The target is the outer membrane protein beta-barrel domain protein from Bacteriovorax sp. Seq25_V.

Target sequence: MTVLTSVNCLAYYKNISLGLGTFTEQVSKIEEEIGGKTNTFEFNPYASLKFDFDFYFDHDFIFEFGLSTPRSSRDTDVTRFNYWTNFLLRYDFTNFRPVYGFGFLFTRLSMDGSPQYLNNGGTEKEFQTPAGSTTAVNNVLIVGTDYMFDKEIFANIQLMALNAEDSDERAFNYYLSLNFNL

Starting minibinder sequence: PETFEFEDAFIASKGNRIKVYKGEDSIFVYVLGDEKTVIEDLKEEGLLTPESKGVYIKKIDNNEFLVLIQ

The predicted pose of the binder on its target:
């Protein structure tokens, strides 16, 4: 049966929100960081737009688009850029508004193809790096919540699980933002 | 120097972010991870095995590594 017919009939435009925040890409397990065995979280600035639509059962349907600032390595031959599109439901009943859904995370990795010197425990060799840009796409599951300070401003926390279906490859991004209804 | 053909990247769940570029006789890997565990994580993901002929590493930033595995 066609699910598309139901979606097309159910949602009415409600609002646009501008989000500004930071996110952290998991590079180690939390327990290892608490134990002092690994390096720290890094903050990555991001901006997002959320398009809210009224939906059934006190829910909003949300289309979210977000992007980070590009980051270049200190050895400037590598640049990483993240952007994402998410399809979310928000339970809009109190000032505490749970959010859940799925999305796609796009990670663009750019390398200039310059020669690099890599080391093997005392031996250093020159290797040609890949040239150009590649974009990885990961399915993500999202859970999170909003907290409304007033009608115009809310905080949001979102957990994004990359490759959530594969416990061996699953990884998490943690998002925190301040959002402004336009 | 060796020419690499790109494949789609994937992300490992072991606390590192790993993107793989396959060459003809080698694997080039970008790792977003912890300096102390990078080699272990590559082994756990099956990218570095006892059959590997060599591994070469360069740290390009905090938590970022380039790895060549032959």

All structures and binding outcomes here are computed predictions, and none has been tested by experiment.

Would Gly15Ala, at a binder strand position that grazes the target's Gln26, Val27 and Ser28, help or hurt the predicted interaction?

Prediction: Neither, really. The alanine only brushes target Ala171, so the added methyl group seems to find little to hold. The starting design remains the baseline.

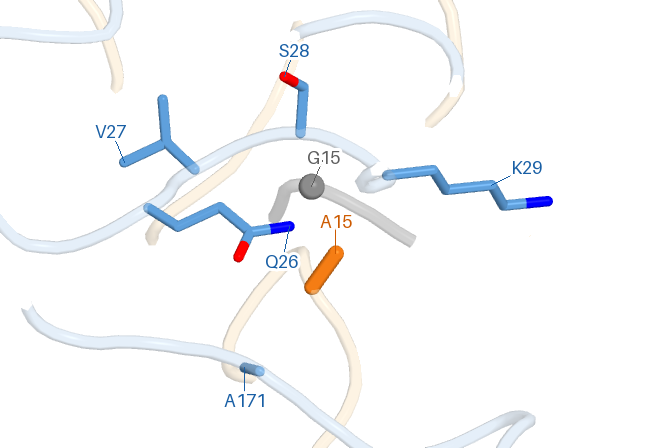
Gly15Ala near target Gln26, Val27, Ser28 and Ala171, with the old residue in gray, the new one in orange and the target's residues in blue. Each close-up shows one of several predicted models, with close polar atoms joined by dashes; the text counts only contacts that most of the models share.

What do Glu5Ile and Leu68Ala do to the binder's predicted affinity? Glu5 has no lasting target contact, while Leu68 rests against target Phe127.

Prediction: They raise it, and this mutant becomes the baseline. Ile5 also stays clear of the target, and Ala68 still meets Phe127. The contacts do not explain the gain, and neither substitution can be credited alone.

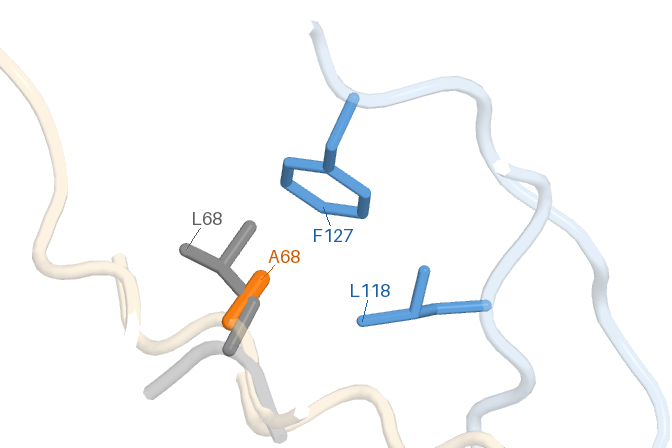
Leu68Ala beside target Leu118 and Phe127.

What is the expected binding outcome of Val55Ser with Glu64Arg? Val55 skims target Asn119 and Asn120, and Glu64 forms a hydrogen bond with target Ser73 and a salt bridge with Arg80.

Prediction: Probably greatly diminished binding, so both are dropped. The mutant cannot be placed reliably on the target. Arginine would put a positive charge beside target Arg80, a plausible cause, though Val55Ser may contribute.

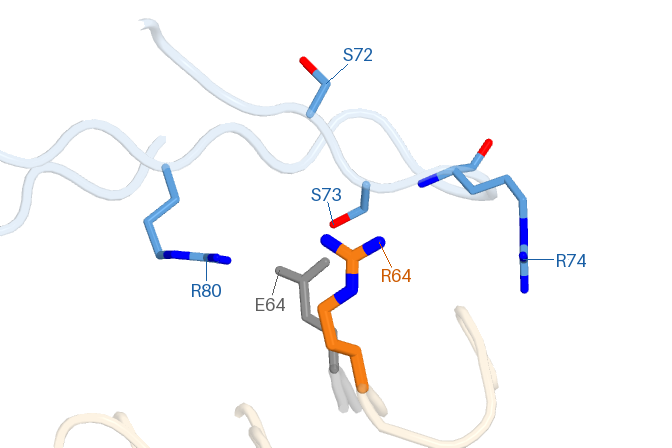
Glu64Arg laid onto the baseline pose, near target Ser73, Arg74 and Arg80.

Would Ala12Asn with Tyr56Glu help or hurt the modelled interaction? Ala12 lightly touches target Asn163, Glu169 and Ala171, while Tyr56 lies against target Leu118, Asn119, Asn120, Lys125 and Phe127.

Prediction: Hurt, and badly, so the baseline stands. No dependable binding arrangement emerges. Trading a broad aromatic ring for a short, charged side chain may undo the packing around Leu118 and Phe127, but this pair cannot separate that from the effect of Ala12Asn.

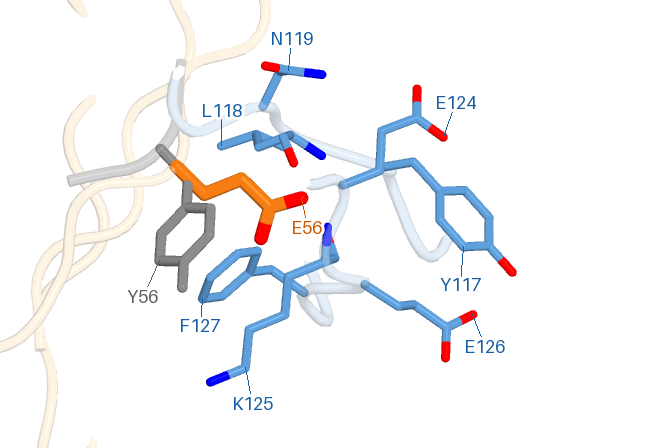
Tyr56Glu laid onto the baseline pose, near target Leu118, Asn119, Lys125 and Phe127.

What do Pro1Phe and Glu64Lys do to predicted affinity? Pro1, at the binder's tip, grazes target Gln128, and Glu64 bonds with target Ser73 and Arg80.

Prediction: They lower it sharply and are discarded. The binder's placement again becomes uncertain. Both mutants with a positive residue at position 64 fare this way, which suggests that the acid facing Arg80 matters, although each carries a second substitution.

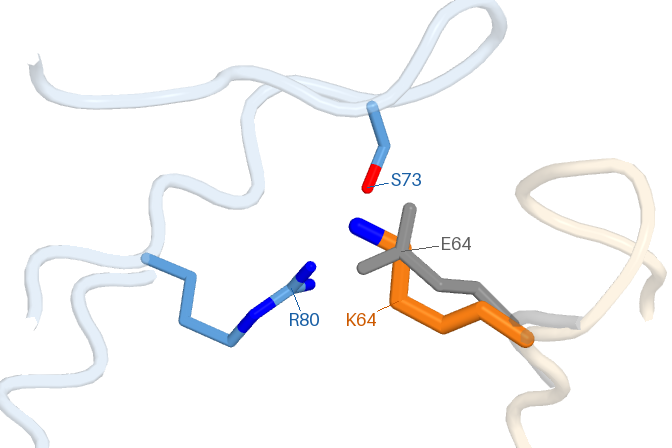
Glu64Lys laid onto the baseline pose, near target Ser73 and Arg80.

What is the expected binding outcome of Phe4Met, at a binder loop residue that leans on target Gln128?

Prediction: Probably unchanged binding, so Phe4 stays. Methionine makes only glancing contact with Gln128, while the binder's Gly15 and Asn16 gain hydrogen bonds to target Glu169 and Thr107. The ring at position 4 appears dispensable.

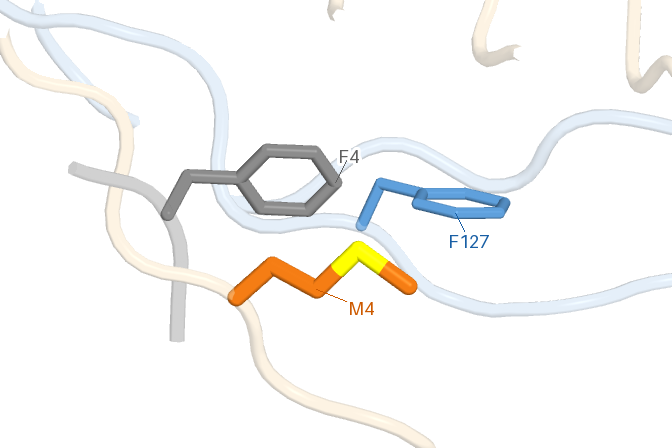
Phe4Met near target Phe127, with the earlier binder laid onto the mutant's pose.

Would Lys19Trp help or hurt the predicted interaction? Lys19, on the binder's second strand, lies across target Leu109 and Thr134.

Prediction: Help, and Trp19 joins the baseline. The indole keeps those contacts and extends over target Thr107, Thr135 and Ala136, while the binder's Arg17 shifts toward target Val27. This uncharged strand surface probably suits a hydrophobic side chain better than a charged one.

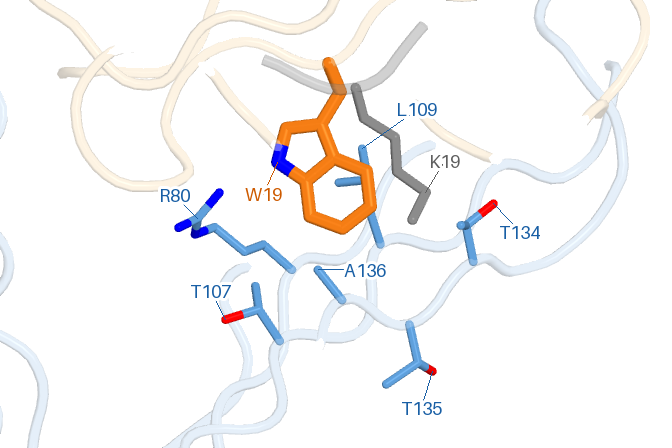
Lys19Trp among target Thr107, Leu109, Thr134, Thr135 and Ala136.

What does Trp19Met do to predicted affinity, given that the tryptophan covers target Thr107, Leu109, Thr134, Thr135 and Ala136?

Prediction: Nothing meaningful; affinity holds steady, and Trp19 is kept. Methionine reaches only Leu109 and Ala136, while the binder's Arg17 gains a salt bridge with target Glu25. Hydrophobic character may count for more than size at position 19, or the new bridge may compensate.

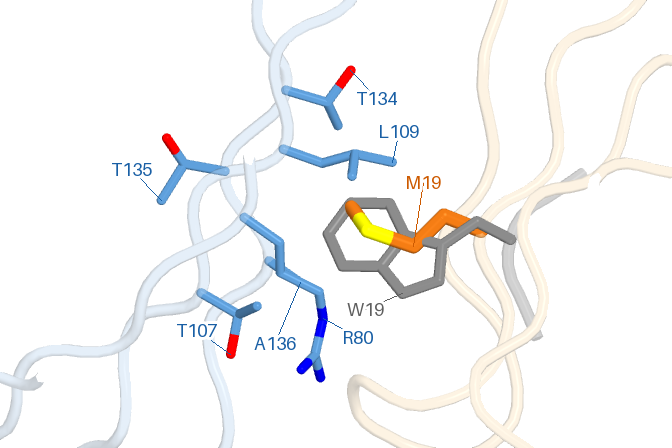
Trp19Met facing target Thr107, Leu109, Thr134 and Ala136.

What is the expected binding outcome of Tyr21His with Ile60Ala? Tyr21 sits against target Met111 and Pro130. Ile60 contacts target Ser73 and Val78 and shares a backbone hydrogen bond with Arg74.

Prediction: Probably unchanged binding, and neither is adopted. His21 keeps only Pro130, and Ala60 just skims Ser73 and Thr76. New contacts from the binder's Ala9 to target Gly132, Ser133 and Thr134 may offset the losses.

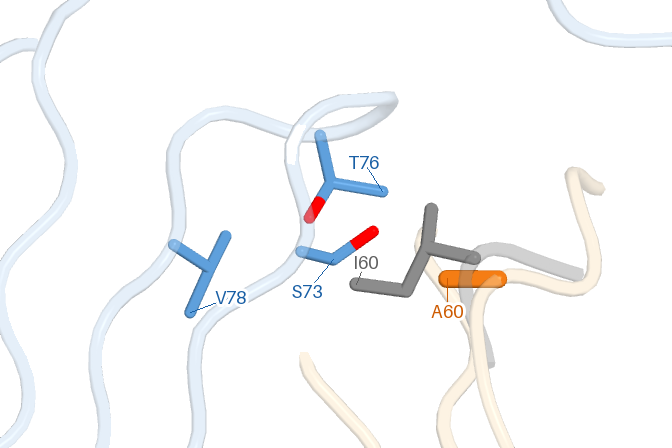
Ile60Ala beside target Ser73, Thr76 and Val78.

Would Lys58Arg with Val67Ile help or hurt the modelled interaction? Lys58 makes a salt bridge with target Asp75, hydrogen-bonds to Gln116 and rests on Leu118, which Val67 also grazes.

Prediction: Neither, really, and the baseline stays. Arg58 retains Gln116 and Leu118 but loses the bridge, while Ile67 remains marginal. Both substitutions are conservative, and the Asp75 pairing does not appear essential.

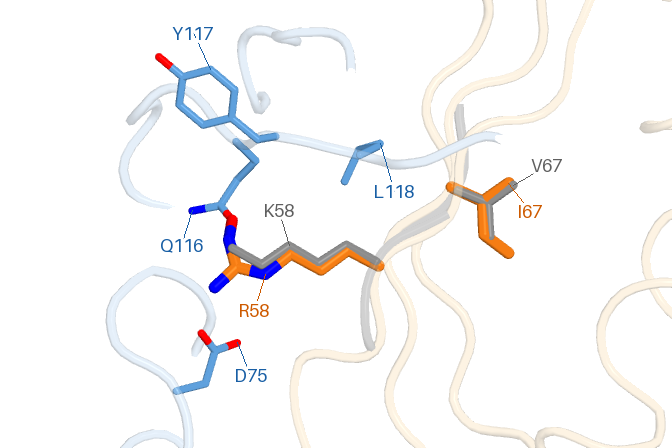
Lys58Arg and Val67Ile near target Asp75, Gln116 and Leu118.

What does Arg17Thr do to predicted affinity? Arg17 lies against target Val27 and hydrogen-bonds to its backbone.

Prediction: Nothing meaningful, so Arg17 remains. The shorter threonine holds no lasting contact, but the binder's Ile11 now meets target Ala136 and its Gly15 bonds to Asn138. In this pose, neighbors seem able to make up for the arginine.

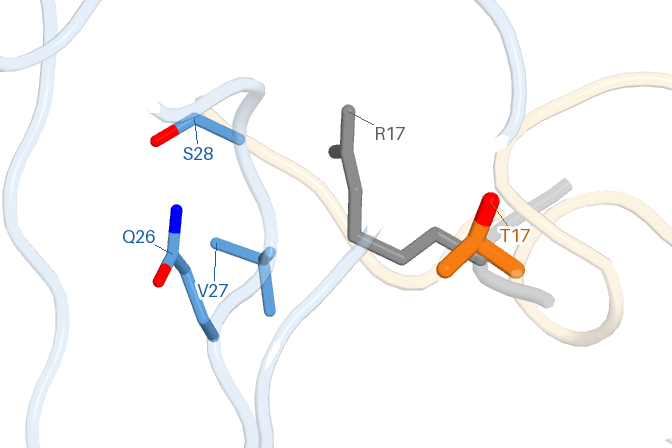
Arg17Thr near target Gln26, Val27 and Ser28.

What is the expected binding outcome of Ile11Thr with Asp34Asn? Ile11, on the first strand, makes no consistent target contact, and the loop residue Asp34 touches target Thr38.

Prediction: Probably improved binding, and both enter the baseline. The pose shifts, with Thr11 hydrogen-bonding to target Asn138 and Asn163, and Asn34 brushing Val27, Ser28 and Glu33. The binder's Arg17 leaves Val27 for a salt bridge with Glu25 and hydrogen bonds to Thr107 and Asn138. This polar network may explain the gain, as may removing an acid near Glu33, but the substitutions cannot be judged separately.

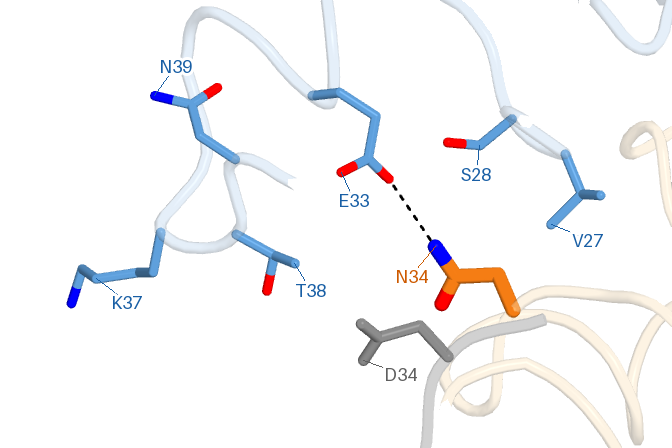
Asp34Asn near target Val27, Ser28, Glu33 and Thr38.

Would Phe6Glu with Tyr56Gln help or hurt the predicted interaction? Phe6 rests on target Thr134, and Tyr56 spans target Leu118, Asn119, Asn120, Lys125 and Phe127.

Prediction: Hurt, by a wide margin, and both are set aside. Glu6 loses hold of the target, Gln56 no longer reaches Lys125, and the bridge from the binder's Arg17 to target Glu25 disappears. Losing aromatic packing is a likely cause, though each ring's share is unknown.

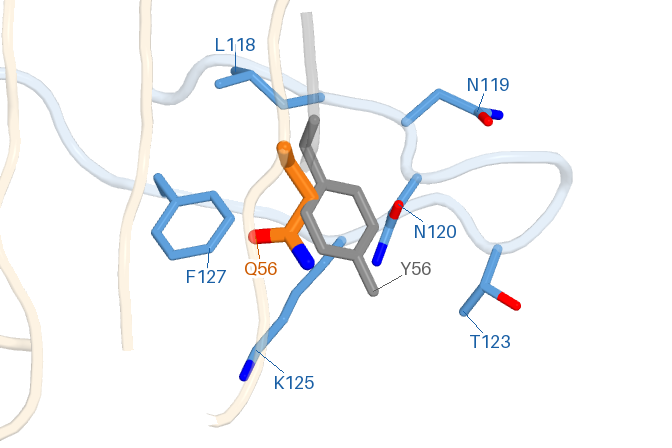
Tyr56Gln among target Leu118, Asn119, Asn120, Lys125 and Phe127.

What does Tyr56Lys alone do to predicted affinity, replacing the ring that lies along target Leu118 to Asn120, Lys125 and Phe127?

Prediction: It lowers it, so Tyr56 stays. Lysine still touches Leu118, Lys125 and Phe127 but gives up both asparagines. A flexible chain probably covers this patch less well than a flat ring, and its charge may sit poorly beside Lys125.

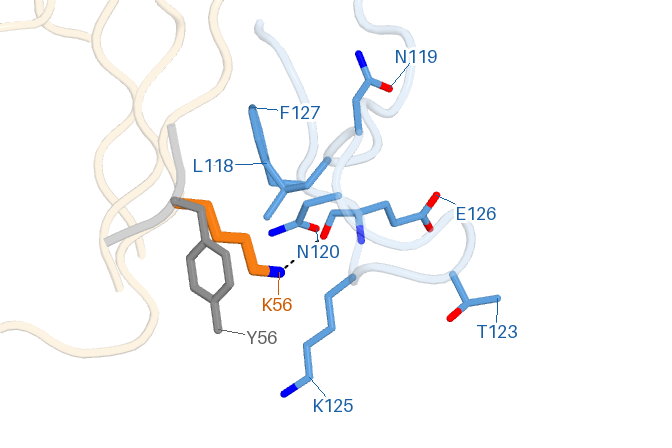
Tyr56Lys among target Leu118, Asn119, Asn120, Lys125 and Phe127.

What is the expected binding outcome of Tyr56Glu by itself, where the tyrosine meets the same patch around target Leu118, Lys125 and Phe127?

Prediction: Probably diminished binding, and the baseline again holds. Glutamate keeps most of the contacts and even adds a salt bridge with Lys125 and a hydrogen bond to the Asn120 backbone. Since either charge does worse than tyrosine, the ring's packing seems worth more than an ion pair.

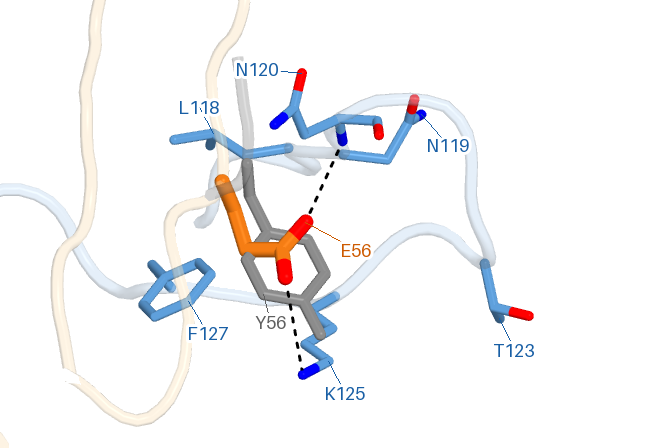
Tyr56Glu among target Leu118, Asn119, Asn120, Lys125 and Phe127.

Would Lys14Gln with Leu66Ile help or hurt the modelled interaction? The loop residue Lys14 skims target Ser28 and Glu169, and Leu66 sits against target Gln116 and Leu118.

Prediction: Neither, really, and neither is kept. Gln14 only brushes target Val27, Ser28, Lys29 and Asp168, while Ile66 preserves the leucine's contacts. A peripheral change and a like-for-like hydrophobic swap apparently disturb little.

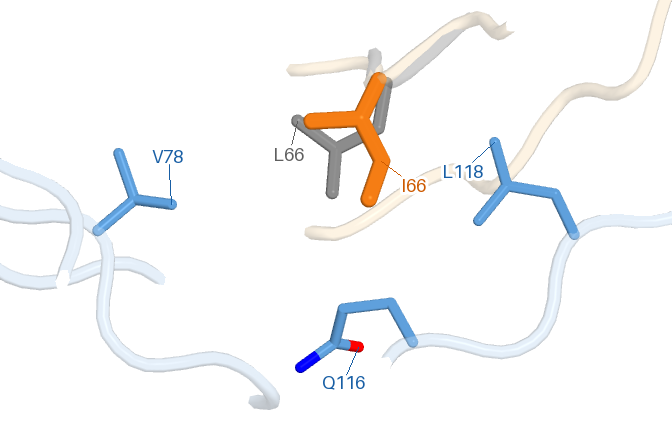
Leu66Ile beside target Val78, Gln116 and Leu118.

The best design overall carries Glu5Ile, Ile11Thr, Lys19Trp, Asp34Asn and Leu68Ala. It is predicted to bind far better than the starting design, with a confidently modelled interface.

Final sequence: PETFIFEDAFTASKGNRIWVYKGEDSIFVYVLGNEKTVIEDLKEEGLLTPESKGVYIKKIDNNEFLVAIQ

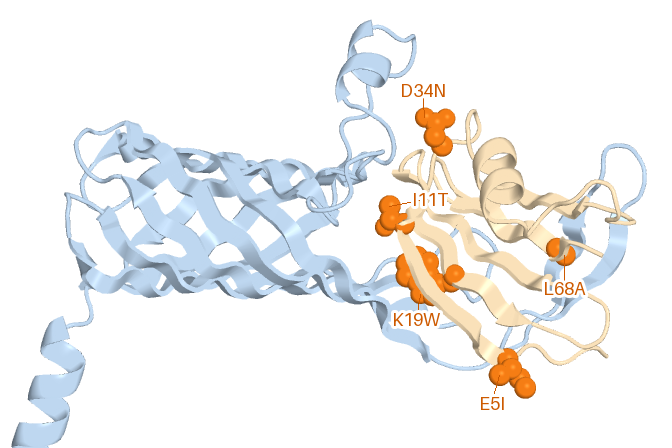
The whole final complex, with the target in pale blue, the binder in pale orange and the side chains that differ from the start as orange spheres.

Against this target, the predictions favor tyrosine at binder position 56, covering the target's Leu118 and Phe127, and a hydrophobic side chain, tryptophan or methionine, at position 19 over Leu109 and Ala136. They also appear to favor glutamate at position 64 facing target Arg80, and a polar Thr11 beside target Asn138 and Asn163, though both were changed only alongside other substitutions. The binder's Phe6, Tyr21, Phe28 and Tyr30 supply further aromatic packing, and its Ile57 bonds backbone to backbone with target Asn119.

Binder positions 4, 14, 15, 21, 58, 60, 66 and 67 tolerate the replacements tried, as does position 17 before the pose shifts. The predictions argue against a charged residue at position 56 and, less directly, against a positive charge at position 64 or polar replacements for Phe6 and Tyr56 together.